# Shaping a nanobody against a HEAT repeat protein

The target is a HEAT repeat domain-containing protein from Candidatus Micrarchaeota, possibly just one domain of it. The site combines a helical surface with a neighbouring strand and its flanking loops.

Target sequence: MARYKPKSYATTPCQPGSEFIFKMPDGREVGKARSVADFVRIVKIAPLSSALYHANGEHFSPWLEMMGEKELAEKVRGMRGNDESVRKRIVQAL

Starting nanobody: QVQLVESGGGLVQVGGSLRLSCVVSGSVPSYSIMGWYRQAPGKRREMVADIGSRGNTYYAGSVKGRFTISRDNAKKTSYLQMNNVKPEDTGVYYCRLLPYSSYWGQGTQVTVSS

Folding the sequences together gives this model.
Amino acid sequence: MARYKPKSYATTPCQPGSEFIFKMPDGREVGKARSVADFVRIVKIAPLSSALYHANGEHFSPWLEMMGEKELAEKVRGMRGNDESVRKRIVQAL
Amino acid sequence: QVQLVESGGGLVQVGGSLRLSCVVSGSVPSYSIMGWYRQAPGKRREMVADIGSRGNTYYAGSVKGRFTISRDNAKKTSYLQMNNVKPEDTGVYYCRLLPYSSYWGQGTQVTVSS
């Protein structure tokens, strides 16, 4: 059996005040990520409209870069769209 | 280490125009999203507009077609052009860096009078 290592993400919390706020387009908060692990968990389950709002606004890359995840930030840069395929591509890149 | 300073607020007549500015200083990632929010007396702070580093914009429905957000990356500045202002536009206008929870300016007051 081939040994499989699941992806793991840093659990180190960001500085207070630097959390990623997942929003609906109307500004309503639907999630808050304090770490890269939180971010990955929330992006998988956030409402589609929130994921699209943040993806199409290019919000993910700046936050990931601030968290020290320059490679992840580059992987998700430019991933835009209007349906679940965008979220799937982002999750696969993470 | 990041500071945001709003300016340009003041009194404006109904139907008039006003331009707000937000200057960002400190170490700001080049990908930061610049946004404007407002808070009227007795109401929650609400999103007005934001603009990404590539110029992509988003507007609240209540201001779409009347307000325009823009940015000058060299000056680390965003602008909110407010046209055809209404009494409901009265409030304190705050700039922020998205998607961060706490990178806000101190606010600038806009008062719409008849």

Numbering runs sequentially along each chain and follows no antibody scheme. All structures and binding outcomes here are computed, and none has been measured.

At the start, the binder's CDR1 rests against target H59, P62 and E65, while CDR2 reaches target P25, Y53, N56 and E58. CDR3 follows the target backbone from G17 to I21 and covers target F20, W63 and M66. Each round mutates the template, the best design so far, and is judged against it.

## Round 1: Y58→G/S101→V

What happens when CDR2 loses a ring and CDR3 a hydroxyl? Y58→G/S101→V is expected to hurt, and the template stays.

Binder Y58 lies against target P25 and Y53, while binder S101 hydrogen-bonds to target G17 and E19. Glycine removes the ring's surface, and valine's side chain cannot hydrogen-bond. Either loss could matter, but the variant cannot be placed reliably on the target.

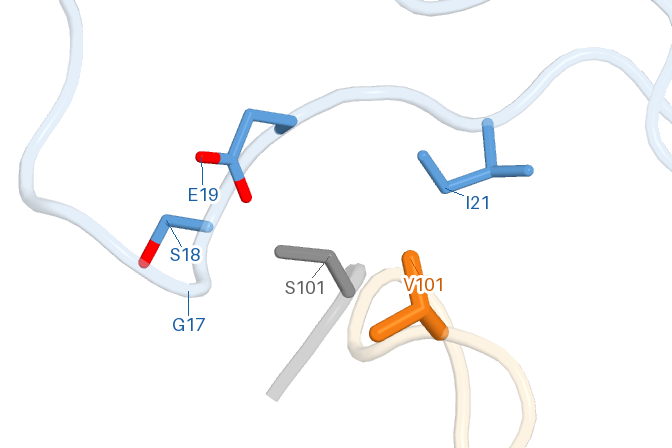
S101→V beside target G17, S18, E19 and I21, with the old side chain gray, the new one orange and target residues blue. Here and below, any dashes link polar atoms that lie close in one sampled model; the text counts only contacts that most of the models share.

## Round 2: Y58→M/S102→Q

How do two flexible side chains fare? Y58→M/S102→Q is predicted to be harmless but no improvement, so it is not kept.

Binder M58 gives up tyrosine's hydrogen bond to the target P25 backbone and settles against target Y53, N56 and G57. Binder Q102 still touches target G17, without serine's hydrogen bonds. Those bonds appear dispensable here.

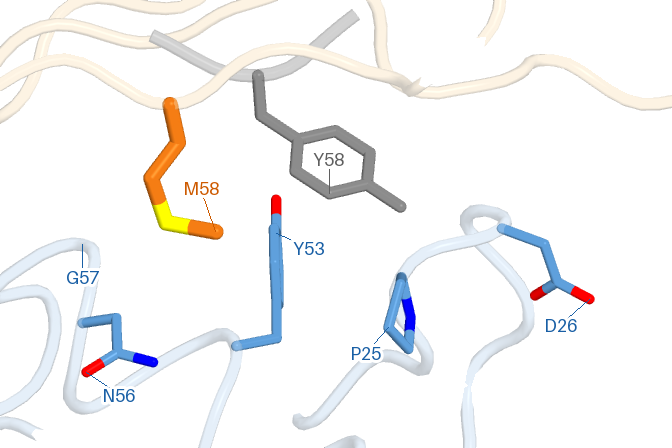
Y58→M with target P25, Y53, N56 and G57.

## Round 3: P99→E/Y103→L

Can an acid stand in for the CDR3 proline? P99→E/Y103→L is predicted to be neutral, leaving the template unchanged.

Binder P99 nestles against target F20 and W63, whereas E99 only grazes target G17, E19 and I21. Binder L103 lacks tyrosine's hydrogen bond to target S18. The nanobody shifts, and new contacts from its Y31 to target S18 and W63 may offset the losses.

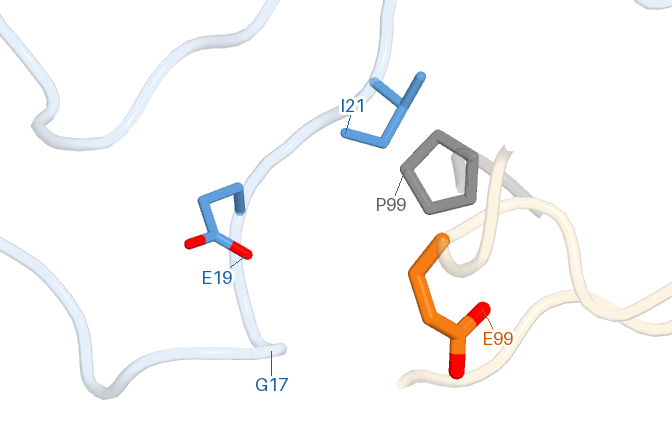
P99→E near target G17, E19 and I21, with the old binder laid onto the new pose.

## Round 4: S53→T/Y103→P

What about an extra methyl in CDR2 and another proline in CDR3? S53→T/Y103→P is expected to help, and becomes the template.

Neither new residue holds a steady target contact, and the bond from binder 103 to target S18 disappears, so direct contacts do not explain the gain. The pose shifts: binder Y37 and M47 engage target Y53, and binder D50 hydrogen-bonds to target H59. Proline may favor this arrangement by restricting the backbone, though threonine's share is unknown.

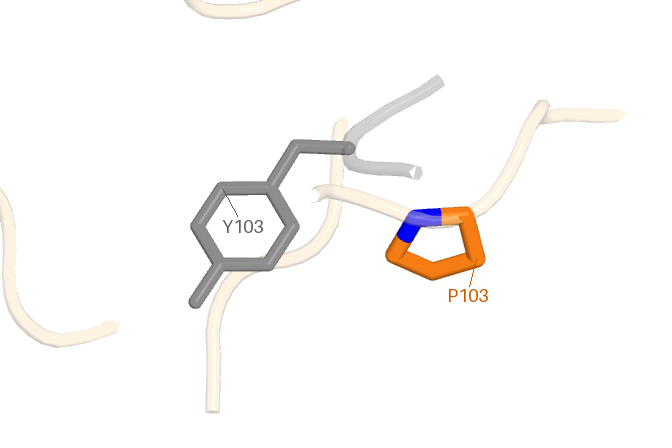
Y103→P, with no target residue close enough to be drawn.

## Round 5: D50→N/S101→G

Does it matter if an acid becomes an amide and a serine loses its side chain? D50→N/S101→G is predicted to be very harmful and is dropped.

In the template, binder D50 hydrogen-bonds to target H59, and binder S101 now to target E29. Asparagine may partner the histidine less well, and glycine has no hydroxyl to offer. Without a dependable pose, both explanations remain guesses.

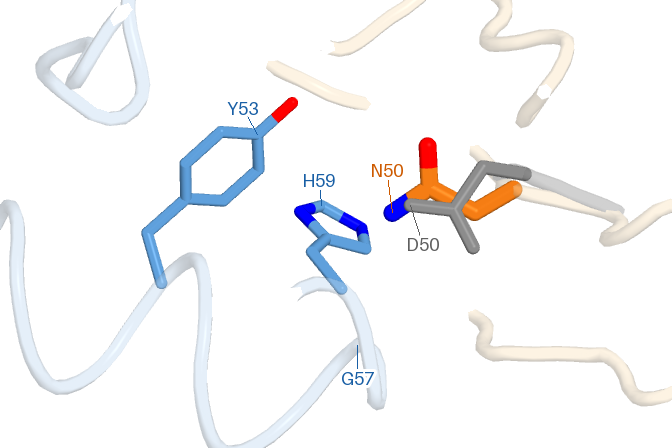
D50→N near target Y53, G57 and H59, with the variant laid onto the template's pose.

## Round 6: R54→Y/Y100→R

Suppose an arginine and a tyrosine trade places? R54→Y/Y100→R is expected to hurt badly, so the template stands.

Binder R54 forms a salt bridge with target E65, which tyrosine cannot reproduce. Binder Y100 leans on target S18 and M66, where arginine would bring charge in place of a ring. The variant's placement is uncertain, and this round alone cannot separate the mutations.

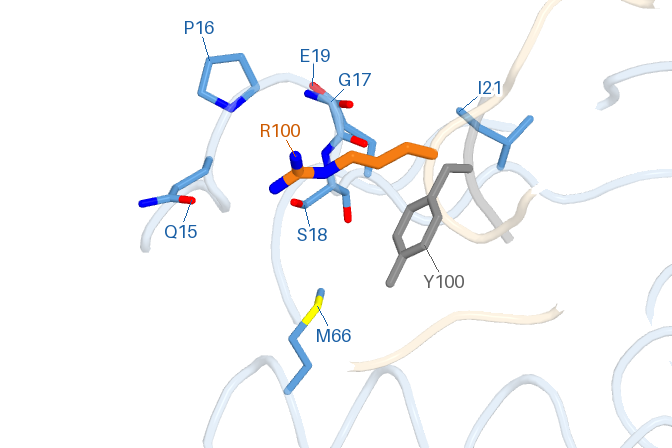
Y100→R near target G17, S18, E19 and M66, with the variant laid onto the template's pose.

## Round 7: Y31→F/Y100→R

And if that same arginine comes with a CDR1 mutation? Y31→F/Y100→R is predicted to be helpful, and both are carried forward.

Binder F31 keeps target P62 and M66, leaves E65, and adds S18 and W63. A ring without a hydroxyl plausibly suits this largely nonpolar patch. Binder R100 loses tyrosine's packing but retains the backbone hydrogen bond to target K23. Since arginine is acceptable here, R54→Y becomes the likelier culprit in round 6.

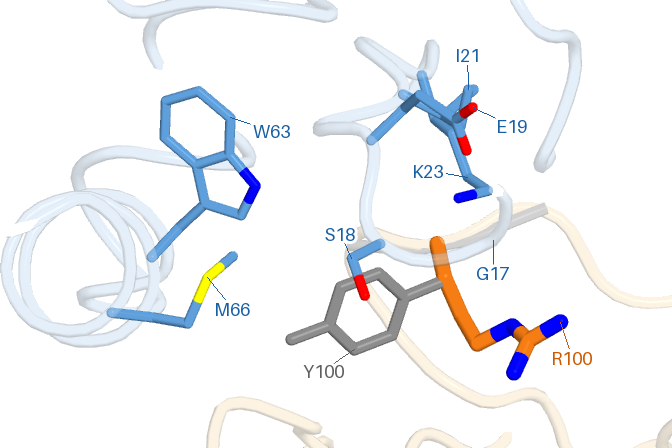
Y100→R with target S18, K23, W63 and M66.

## Round 8: L97→K/P99→N

How does a more polar CDR3 behave? L97→K/P99→N is predicted to be strongly harmful and is discarded.

Binder L97 brushes target K23, so a lysine there could be repelled. Binder P99 fits against target F20 and W63 while its backbone bonds to target I21 and K23. No reliable pose emerges, and the tolerance of glutamate at 99 in round 3 cautions against blaming proline's loss alone.

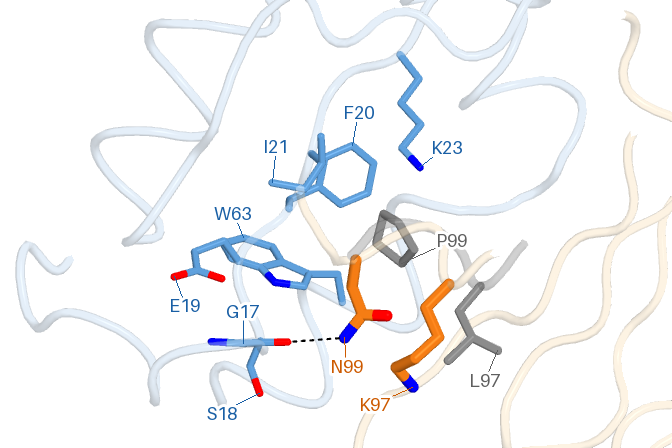
L97→K/P99→N with target F20, I21, K23 and W63.

## Round 9: S101→R/P103→Y

What if a positive charge arrives as tyrosine returns? S101→R/P103→Y is expected to hurt greatly, and the template is retained.

Binder R101 turns serine's hydrogen bond with target E29 into a salt bridge, but also approaches the positive target K32. Binder 103 has no lasting contact either way. Repulsion or a change in loop shape may outweigh the new bridge.

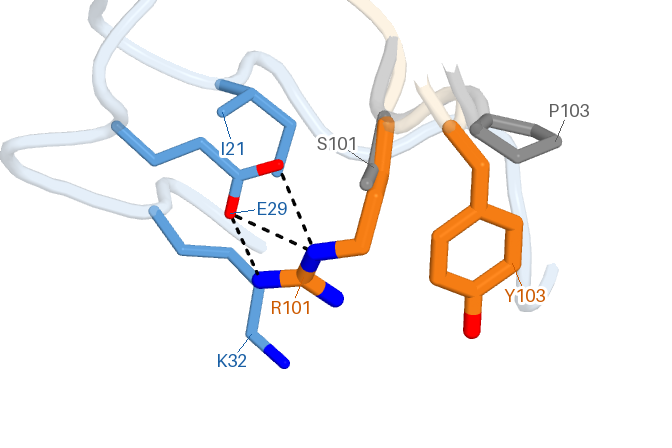
S101→R/P103→Y with target I21, E29 and K32.

## Round 10: D50→N/L98→M

How do two conservative swaps combine? D50→N/L98→M is predicted to be very harmful, and neither is kept.

Binder D50 bonds to target H59 and binder L98 rests on target K23, but the variant has no trustworthy pose for comparison. D50→N also featured in round 5, which suggests that the carboxylate matters without isolating it.

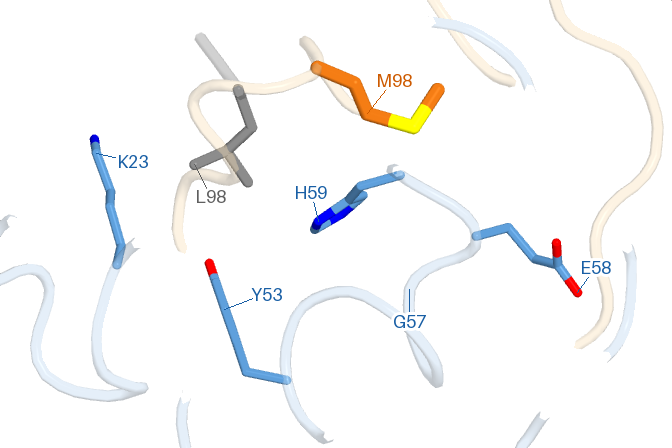
L98→M with target K23, Y53 and H59.

## Round 11: F31→P/I33→T

Can CDR1 use smaller side chains? F31→P/I33→T is expected to hurt severely and is set aside.

Binder P31 still meets target P62 and M66 but no longer reaches S18 or W63. Binder T33 stays on target H59, with less nonpolar surface than isoleucine. Thinner coverage may be the cost, along with contacts lost elsewhere to target K23, D26 and G27.

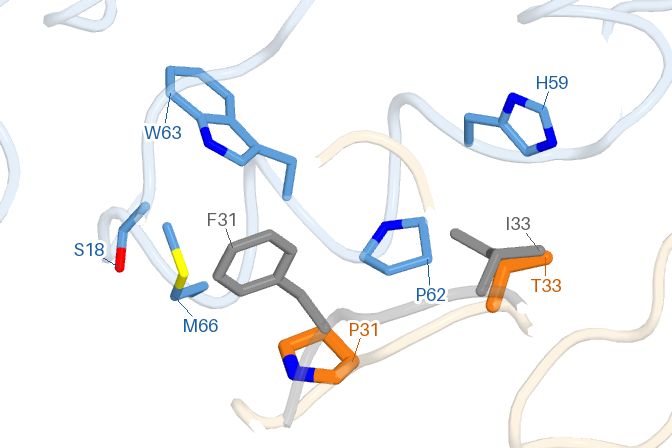
F31→P/I33→T with target S18, H59, P62, W63 and M66.

## Round 12: Y58→V/L97→V

What does valine offer in CDR2 and CDR3? Y58→V/L97→V is predicted to be harmful, so the template remains.

Binder Y58 now spans target N56 and G57, whereas V58 reaches only G57. Binder V97 loses leucine's light touch on target K23. The shorter side chains probably give up more than binder R100 recovers through new contacts with target G17.

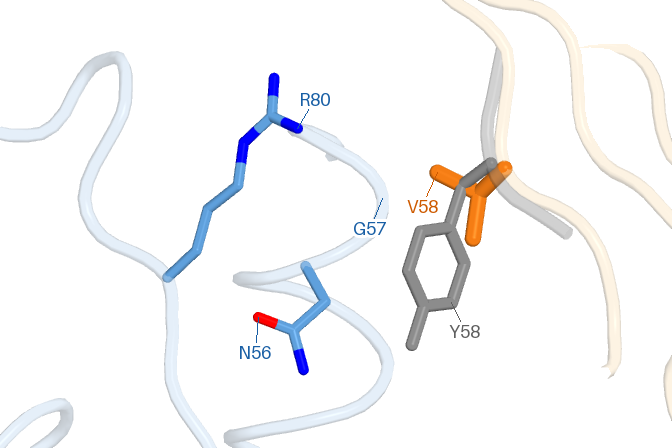
Y58→V with target N56, G57 and R80.

## Round 13: F31→M/D50→K

What follows from replacing a ring and reversing a charge? F31→M/D50→K is expected to hurt badly and goes no further.

Methionine lacks the flat face that binder F31 presents to the patch around target P62 and W63. Lysine cannot accept a hydrogen bond from target H59 as binder D50 can. The result fits the other substitutions at 50, but the pose is unresolved and either mutation could contribute.

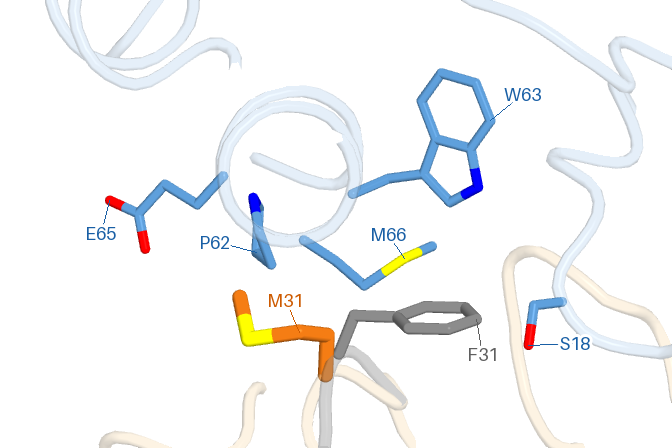
F31→M near target S18, P62, W63 and M66, with the variant laid onto the template's pose.

## Round 14: P99→Y/S101→K

Is there a use for larger side chains along the target strand? P99→Y/S101→K is predicted to be highly harmful and is rejected.

Binder P99 sits against target F20 and W63, where tyrosine might crowd the backbone pairing with target I21. Lysine at binder 101 replaces a hydroxyl bonded to target E29. The variant cannot be positioned with confidence, so its contacts are unknown.

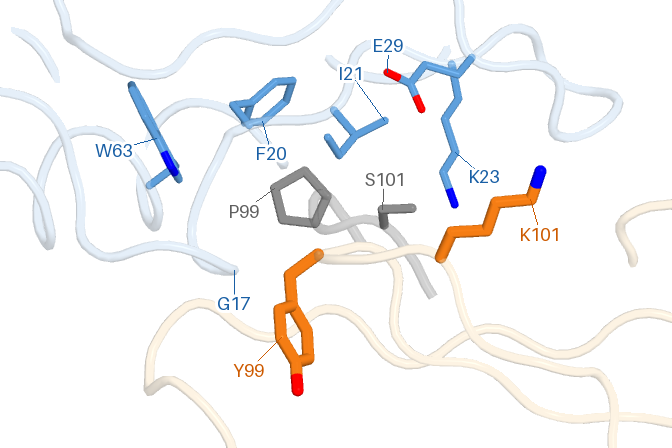
P99→Y/S101→K with target F20, I21, E29 and W63.

## Round 15: R54→W/Y58→Q

What if CDR2 carries its aromatic ring elsewhere? R54→W/Y58→Q is expected to hurt greatly, and the template holds.

Binder W54 spreads over target S61, P62, E65 and R77 but forfeits the salt bridge to E65. Binder Q58 keeps target N56 and G57 and adds a bond to the target Y53 backbone. Together with round 6, this suggests that aromatic bulk at 54 is a poor substitute for the charge pair.

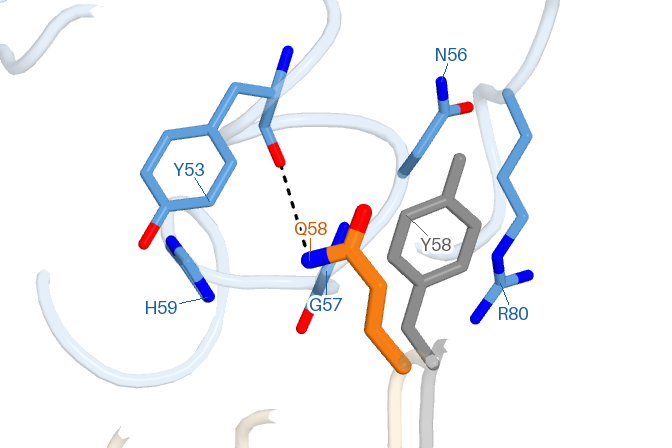
Y58→Q with target Y53, N56 and G57.

## Round 16: R100→S/S101→K

What happens when the positive charge moves one position along CDR3? R100→S/S101→K is expected to help, and gives the new template.

Binder S100 preserves the backbone bond to target K23, which needs no long side chain. Binder K101 trades serine's contact with target I21 and hydrogen bond to E29 for a salt bridge with E29. Unlike arginine in round 9, it shows no close approach to target K32. That pairing may underlie the gain, and points to P99→Y as the likelier problem in round 14.

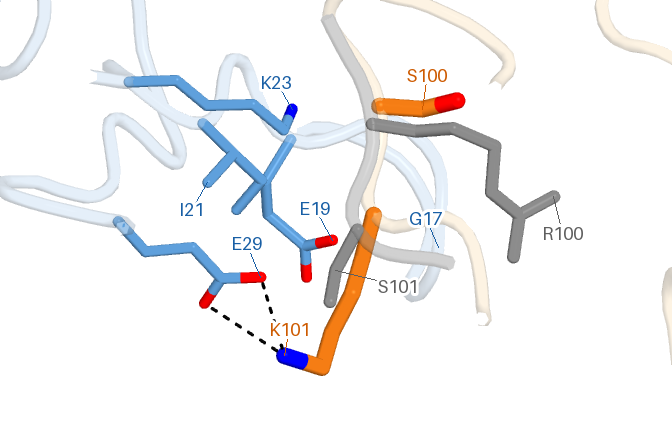
R100→S/S101→K with target I21, K23 and E29.

## Round 17: R96→L/L98→S

How does CDR3 respond to losing a charge and gaining a hydroxyl? R96→L/L98→S is predicted to be helpful, and both mutations are kept.

Binder R96 holds a positive charge near target K23, while neutral L96 only skims K23 and G27. Binder S98 exchanges leucine's contact with target K23 for a hydrogen bond to target Y53. Nearby, the backbone of binder L97 bonds to target K23 as P99's lets go, and binder P99 moves from target W63 to H59. Less repulsion and the new bonds may both contribute.

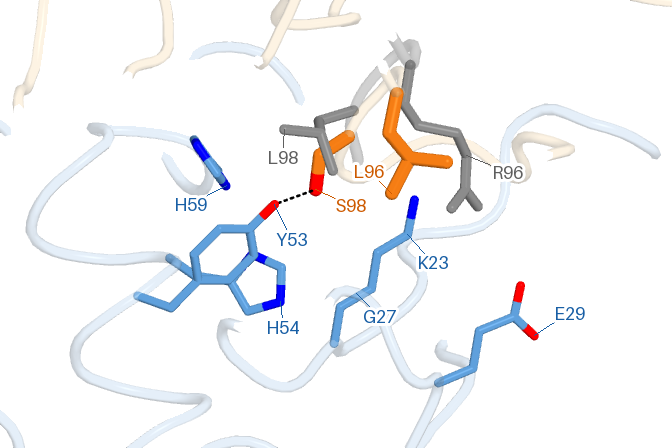
R96→L/L98→S with target K23, G27, Y53 and H59.

## The resulting nanobody

The best design is that of round 17, carrying Y31→F/S53→T/R96→L/L98→S/Y100→S/S101→K/Y103→P. It is predicted to bind far better than the start, with a confidently modelled interface.

Final sequence: QVQLVESGGGLVQVGGSLRLSCVVSGSVPSFSIMGWYRQAPGKRREMVADIGTRGNTYYAGSVKGRFTISRDNAKKTSYLQMNNVKPEDTGVYYCLLSPSKSPWGQGTQVTVSS

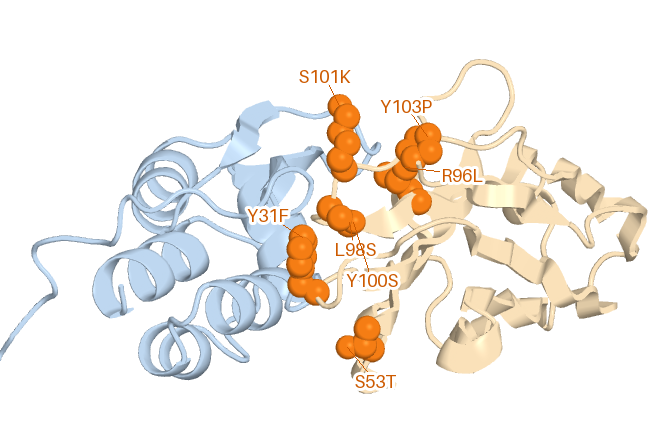
The final complex, with the target pale blue, the binder pale orange and side chains that differ from the start as orange spheres.

## What this target wants

Because mutations come in pairs, preferences at single positions are inferences. On the helical surface, the predictions favor phenylalanine at binder 31 against target P62, W63 and M66, with I33 retained over target H59. They favor aspartate at binder 50 for target H59, arginine at 54 for target E65, and a sizeable side chain such as tyrosine at 58. Binder Y37, M47 and a small hydroxyl at 98 gather around target Y53, while framework R44 pairs with target D26.

Along the strand, they favor CDR3 backbone bonds to target I21 and K23, proline at binder 99 against target F20, and lysine at 101 facing target E29. Serine suffices at binder 100, a neutral residue suits 96, and proline at 103 may help indirectly.

The predictions argue against removing the charges at binder 50 and 54, shrinking 31 or 58 sharply, putting a bulky ring at 99, or bringing positive side chains close to target K23 and K32.